Student: The target is a Corynebacterium peptidase M23 domain-containing protein: MEHAKPVPGDVVTPYDPPAQRWLPGHRGVDLAAPIGSAVRASGDGVVHFAGMVAGTPTVSVMHADGIRTTYQPVRWSVRRGDRVRRGDVIGTLEAGQDPGLHWGALRGRDYLNPLDLLWLRPIVLKPVE

The starting antibody Fv, numbered sequentially along each chain, is: VH: EVQLQQSGAELVRPGSSVKISCKGSGYSFFNSEINWVKQRPGQGLEWIGQILLKYGFENYNGKFKGKATLTADKSSSTAYMQLSSLTSEDSAVYFCASTEYKKIKLKSFWGQGTSVTVSS VL: DIVLTQSPASLTVSLGQRATISCRASESLDIEDLNFFHWYQQKPGQPPKLLIYRASGLSSGIPARFSGSGSRTDFTLTINPVEADDVATYYCQQVFSTPKTFGGGTKLEIK

Predicted starting complex, target first:
Amino acid sequence: MEHAKPVPGDVVTPYDPPAQRWLPGHRGVDLAAPIGSAVRASGDGVVHFAGMVAGTPTVSVMHADGIRTTYQPVRWSVRRGDRVRRGDVIGTLEAGQDPGLHWGALRGRDYLNPLDLLWLRPIVLKPVE
Amino acid sequence: EVQLQQSGAELVRPGSSVKISCKGSGYSFFNSEINWVKQRPGQGLEWIGQILLKYGFENYNGKFKGKATLTADKSSSTAYMQLSSLTSEDSAVYFCASTEYKKIKLKSFWGQGTSVTVSS
Amino acid sequence: DIVLTQSPASLTVSLGQRATISCRASESLDIEDLNFFHWYQQKPGQPPKLLIYRASGLSSGIPARFSGSGSRTDFTLTINPVEADDVATYYCQQVFSTPKTFGGGTKLEIK
């Protein structure tokens, strides 16, 4: 699955997962972008969620490889079930507690560094031989 | 301590419009999600829509698009719902409800309800 | 739209007994360990009151005899023991998808 950054800006806050679940940390990356910037799906998928999570407007997208990406704070312009392609607008960036866009990635319940998605190449599993 | 005060009962004619107010006190109105709910006599609850003041947008149940219009006045801590082109199907009690998020917890507060009666 | 099916539509119990109300969603309501699902109580002439948030969290000021359980599509409200003050209609609600929807309600009466 090919991914691109959901906004063009540089990393402001790096991935820094907590040693234990209840401890502070950073379970995604923050990317620089002005408030009101278009936020784009990082890869092809289906919108899994568009709504409020703990008071923060949030979009998540389920990808075919089982990775789910999250985008907050985002004034969403999509709804659950919408099919999206990489680069499709899913909303606009809102003011949050931290500057920029928080971009996250999960497989099941495990957080991943979303920057690692940028180095993935499509694995083409075509009929061999 | 947190209260939502709604405007009084309305008796209106078919085809007219009505505007219901929902005034907050004792909490931060700007940071609240305001939901509107319809309840016909002896019937269940139906979600009309929401207005998120901090983020500046509204969501509607598609059934109420064109029927309901949600607005708010930040300076007076008041949310409004206008119902247009009224019919007997719009006769109901209408509630506003505030949802306040505290990290993983939430608090919910409801107005007392506004009765709207549409009679020909 | 996500359909919530409550059962039973009405329930009559004796004081001190256990009451159980079920709500089933047409789609899964969970994201990770969060269920976007609430329970409300409504007494005649009053607005709804939040009892249980996110399937299992007890709302502030609600007695511990109310509890919620379940996840994904199947949710249960339990009142144990039932007291006279619990005569009301109970509604489930999903807030996972727009439009937000409610179950049809369950009337609780005391023998």

Tutor: All structures and binding effects here are computed predictions rather than measurements.

Student: Would heavy-chain Tyr101Trp + light-chain Ile31Leu + Glu32Thr change binding?

Tutor: Yes, predicted binding is stronger, so this variant becomes the template. In light-chain CDR1, Thr32 trades packing against target Leu106 for a hydrogen bond to target Arg68, while Leu31 still lies against target Phe49. In heavy-chain CDR3, Trp101 touches target Ala54 but no longer Gly55. The new bond may help, though no substitution is tested alone.

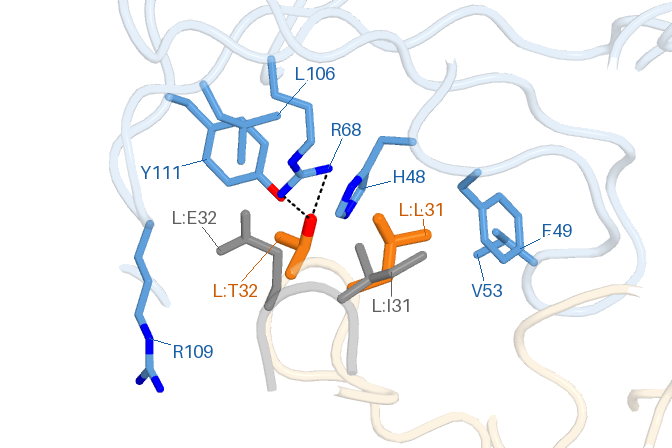
Light-chain Glu32Thr + Ile31Leu near target Phe49, Arg68 and Leu106, with old side chains gray, new ones orange and target residues blue. These views use one predicted model apiece and draw its polar contacts as dashes; the text goes by what most predictions agree on, which may be fewer bonds.

Student: Is heavy-chain Tyr55Asn + light-chain Asp33Gly beneficial, detrimental or neutral?

Tutor: Strongly detrimental in the predictions, with no reliable binding pose. In the template, heavy-chain CDR2's Tyr55 rests on target Pro57 and Glu94 and hydrogen-bonds to the Gly55 backbone, while light-chain Asp33 forms a salt bridge with target Arg109. Losing the ring, the charge or both could be responsible.

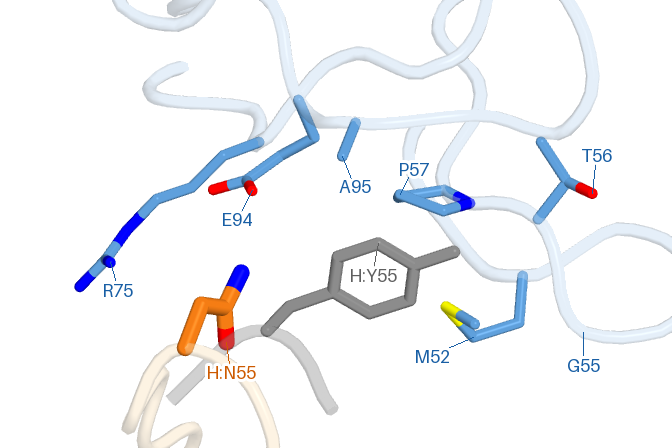
Heavy-chain Tyr55Asn, overlaid on the template's pose, near target Gly55, Pro57 and Glu94.

Student: Should I prioritize heavy-chain Leu52Gly + Tyr55Asn + light-chain Leu31Trp?

Tutor: No, predicted binding falls sharply, and the placement is uncertain. Heavy-chain Gly52 has no side chain to replace leucine against target Met52, and the ring at 55 goes again. Light-chain Trp31 might also crowd target Phe49, where leucine fits.

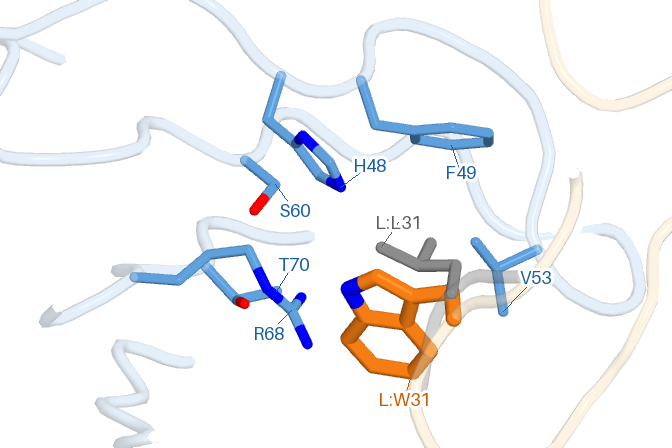
Light-chain Leu31Trp, overlaid on the template's pose, near target His48, Phe49 and Val53.

Student: Is heavy-chain Phe57Met bad news for binding?

Tutor: No, the prediction is good news, and this becomes the template. Methionine lies against target Arg75 and Trp76, as phenylalanine does. Elsewhere, light-chain Thr32 gains contact with target Tyr111, and light-chain Phe96 with target His48. Perhaps the flexible side chain lets the antibody settle more closely.

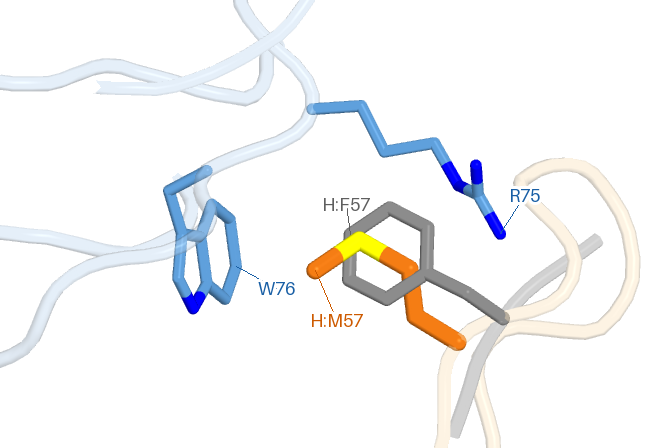
Heavy-chain Phe57Met beside target Arg75 and Trp76.

Student: Would heavy-chain Leu52Thr + Tyr55Ser bind any differently?

Tutor: Yes, far more weakly by prediction, and no dependable pose emerges. The template's leucine touches target Met52 and Trp76, and its tyrosine covers target Met52, Pro57 and Glu94. Small polar side chains probably leave this largely hydrophobic patch poorly covered.

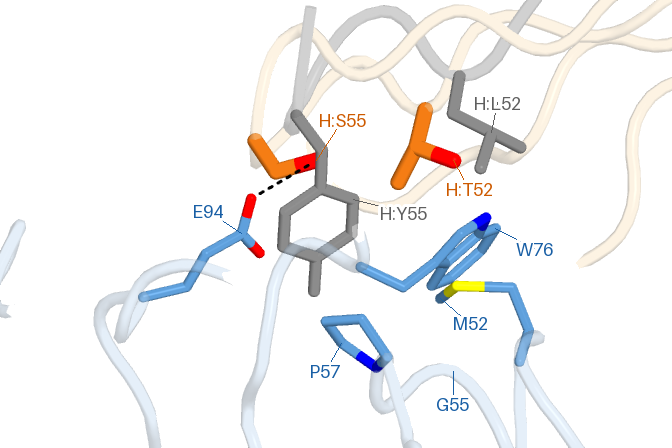
Heavy-chain Leu52Thr + Tyr55Ser near target Met52, Pro57, Trp76 and Glu94.

Student: How would you label heavy-chain Tyr55Phe + light-chain Thr32Asp?

Tutor: Beneficial, as modelled, and both carry forward. Heavy-chain Phe55 gives up the hydrogen bond to target Gly55 but keeps the ring's packing and a backbone hydrogen bond to target Arg75. Light-chain Asp32 loses touch with target Tyr111 but turns the hydrogen bond with Arg68 into a salt bridge. That charge pairing plausibly helps, though the substitutions come together.

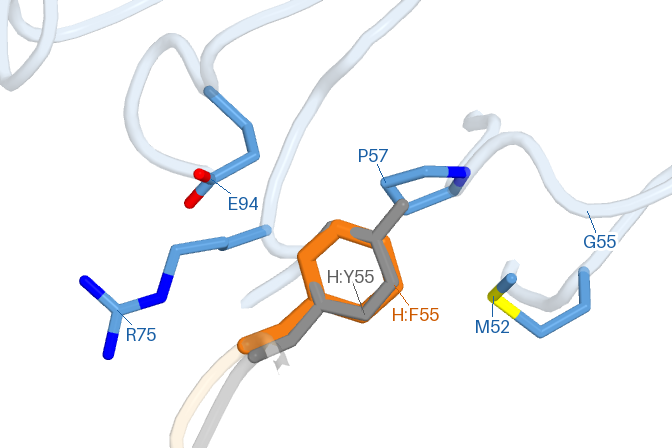
Heavy-chain Tyr55Phe near target Met52, Gly55, Pro57 and Glu94.

Student: Is heavy-chain Phe55Tyr + Met57Ile + light-chain Phe36Thr worth prioritizing?

Tutor: No, expected binding drops steeply. Heavy-chain Tyr55 and Ile57 retain their predecessors' contacts, but light-chain Thr36 loses the ring's contact with target Phe49 and finds no lasting replacement. I suspect that loss, although branched isoleucine could also fit less well.

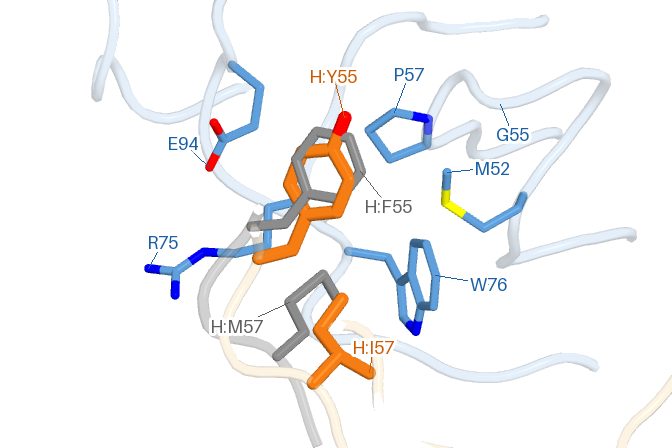
Heavy-chain Phe55Tyr + Met57Ile near target Met52, Pro57, Arg75 and Trp76.

Student: Does heavy-chain Glu33Asp + Asn59Ser + light-chain Asp32Glu spell trouble?

Tutor: Yes, serious trouble for predicted binding. Light-chain Glu32 reaches target Leu106 and hydrogen-bonds to Tyr111, but the Arg68 salt bridge disappears. Heavy-chain position 33 only grazes target Met52 either way, and Ser59 loses a faint contact with target Trp76. The missing bridge may be just part of the cause.

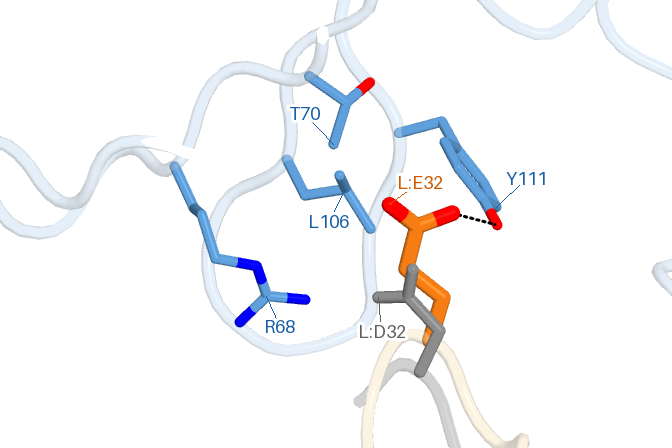
Light-chain Asp32Glu near target Arg68, Leu106 and Tyr111.

Student: Would heavy-chain Phe55Leu + light-chain Asp30Lys + Asp32Tyr alter binding?

Tutor: Yes, modelled binding is much weaker, and the antibody shifts. Heavy-chain Leu55 loses target Met52 while picking up Trp76. Light-chain Tyr32 exchanges the Arg68 salt bridge for contact with target Thr70 and Leu106, and light-chain Lys30 puts a positive charge near target Arg109. Removing acids beside these arginines probably contributes.

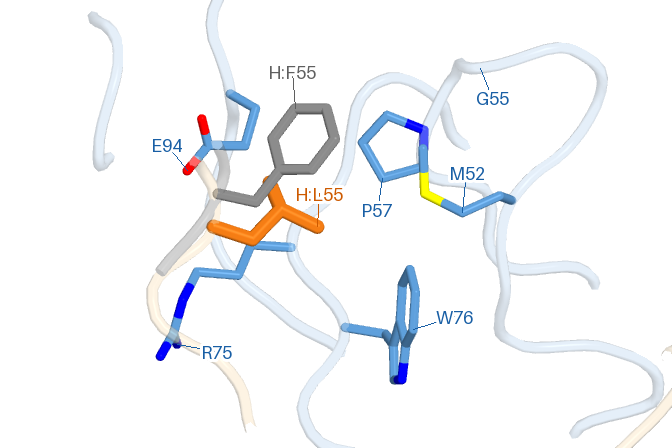
Heavy-chain Phe55Leu near target Met52, Pro57, Arg75 and Trp76.

Student: Which label fits heavy-chain Leu52Phe?

Tutor: Detrimental, by a large predicted margin. The ring keeps leucine's contact with target Met52 and adds Trp76, while heavy-chain Trp101 loses target Met52 and gains Ala54. Extra bulk may disturb the packing, but the contacts don't explain so large a drop.

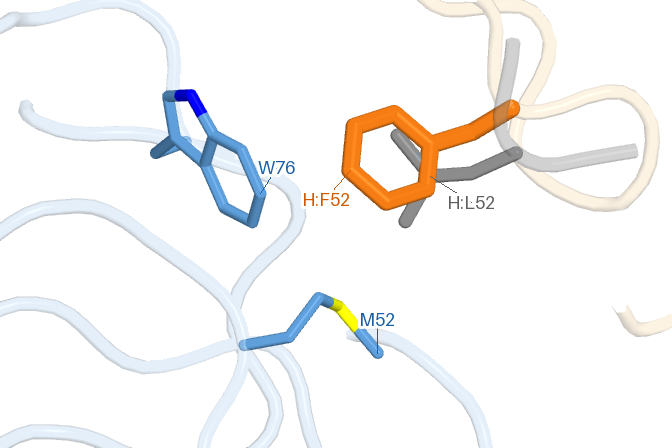
Heavy-chain Leu52Phe beside target Met52 and Trp76.

Student: Should heavy-chain Glu33Ser + light-chain Asp32Gly + Phe96Leu be a priority?

Tutor: No, computed binding is far poorer, without a trustworthy pose. Light-chain Gly32 cannot pair with target Arg68, and Leu96 removes the light-chain CDR3 ring that sits against target His48, Phe49 and Arg80. Either seems likelier to matter than heavy-chain Glu33's glancing contact with target Met52.

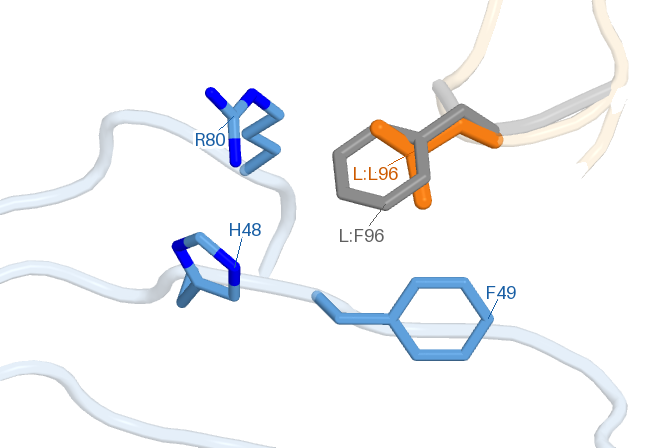
Light-chain Phe96Leu, overlaid on the template's pose, near target His48, Phe49 and Arg80.

Student: Is light-chain Asp32Glu + Asp33Glu bad news?

Tutor: Yes, predicted binding declines. Both salt bridges, to target Arg68 and Arg109, survive. Glu32 even adds target Leu106 and Tyr111, and Glu33 another bridge to target Arg21. These contacts don't explain the decline; perhaps longer, more flexible acids cost more to hold in place.

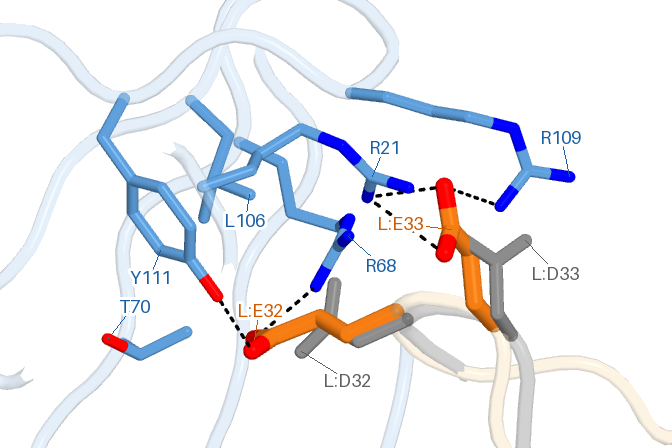
Light-chain Asp32Glu + Asp33Glu near target Arg21, Arg68, Arg109 and Tyr111.

Student: Would heavy-chain Gly56Asp + light-chain Gly57Arg + Ser97Asp make a difference?

Tutor: Yes, expected binding strengthens, making this the template. Heavy-chain Asp56 makes a backbone hydrogen bond to target Arg75, and light-chain Asp97 rests against target Arg80; the old residues only brush those arginines. Light-chain position 57 has no persistent target contact either way. Acids may suit these positive surroundings, but the credit can't be divided.

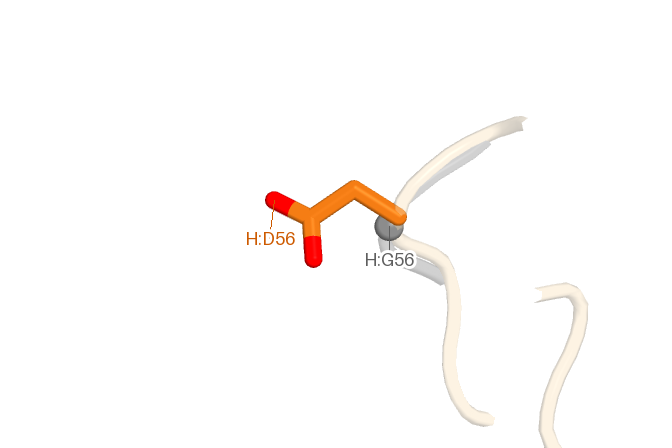
Heavy-chain Gly56Asp, with no target residue near enough to be drawn.

Student: Is heavy-chain Phe55Tyr beneficial, detrimental or neutral?

Tutor: Essentially neutral in the predictions, so the template stays. The ring packs as before, the hydroxyl restores the hydrogen bond to target Gly55, and light-chain Asp97 gains a salt bridge with target Arg80. The ring apparently matters more than the hydroxyl, which hints that light-chain Thr32Asp drives the earlier gain alongside Tyr55Phe.

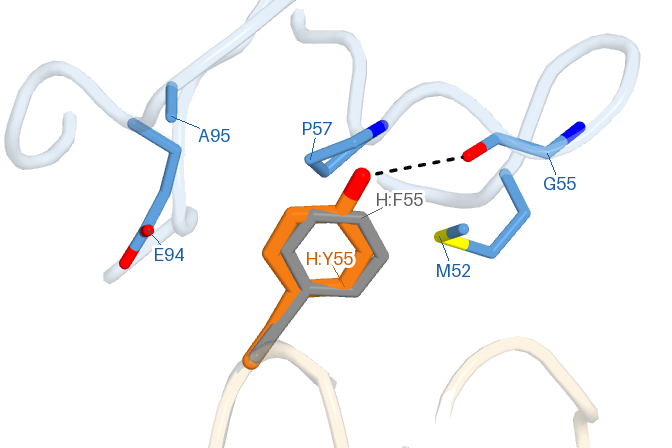
Heavy-chain Phe55Tyr near target Met52, Gly55, Pro57 and Glu94.

Student: Which design comes out best?

Tutor: The current template, which has a confidently modelled interface and far stronger predicted binding than the start. It carries heavy-chain Tyr55Phe + Gly56Asp + Phe57Met + Tyr101Trp and light-chain Ile31Leu + Glu32Asp + Gly57Arg + Ser97Asp.

Its sequence is: VH: EVQLQQSGAELVRPGSSVKISCKGSGYSFFNSEINWVKQRPGQGLEWIGQILLKFDMENYNGKFKGKATLTADKSSSTAYMQLSSLTSEDSAVYFCASTEWKKIKLKSFWGQGTSVTVSS VL: DIVLTQSPASLTVSLGQRATISCRASESLDLDDLNFFHWYQQKPGQPPKLLIYRASRLSSGIPARFSGSGSRTDFTLTINPVEADDVATYYCQQVFDTPKTFGGGTKLEIK

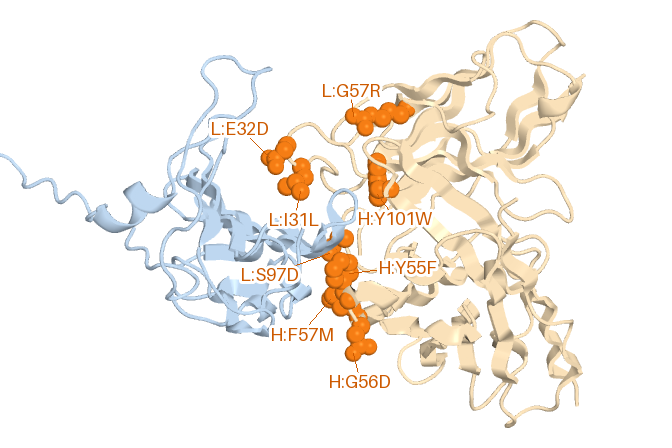
The whole final complex, with the target pale blue, the antibody pale orange and side chains that differ from the start as orange spheres.

Student: So what does this target want from a binder?

Tutor: The predictions favor well-fitted hydrophobic side chains flanked by acids. On the heavy chain, that means leucine at 52 against target Met52, phenylalanine or tyrosine at 55 over target Met52, Pro57 and Glu94, and methionine at 57 against target Arg75 and Trp76.

On the light chain, they favor Leu31, Phe36 and Phe96 around target Phe49, with aspartates at 32 and 33 facing target Arg68 and Arg109. Heavy-chain Asp56 and light-chain Asp97, near target Arg75 and Arg80, also belong to the best combination.

They argue against phenylalanine at heavy-chain 52 and lengthening both light-chain acids at 32 and 33. Less certainly, since these substitutions come in groups, they disfavor shrinking the hydrophobic anchors, removing those acids or placing positive charge near target Arg109.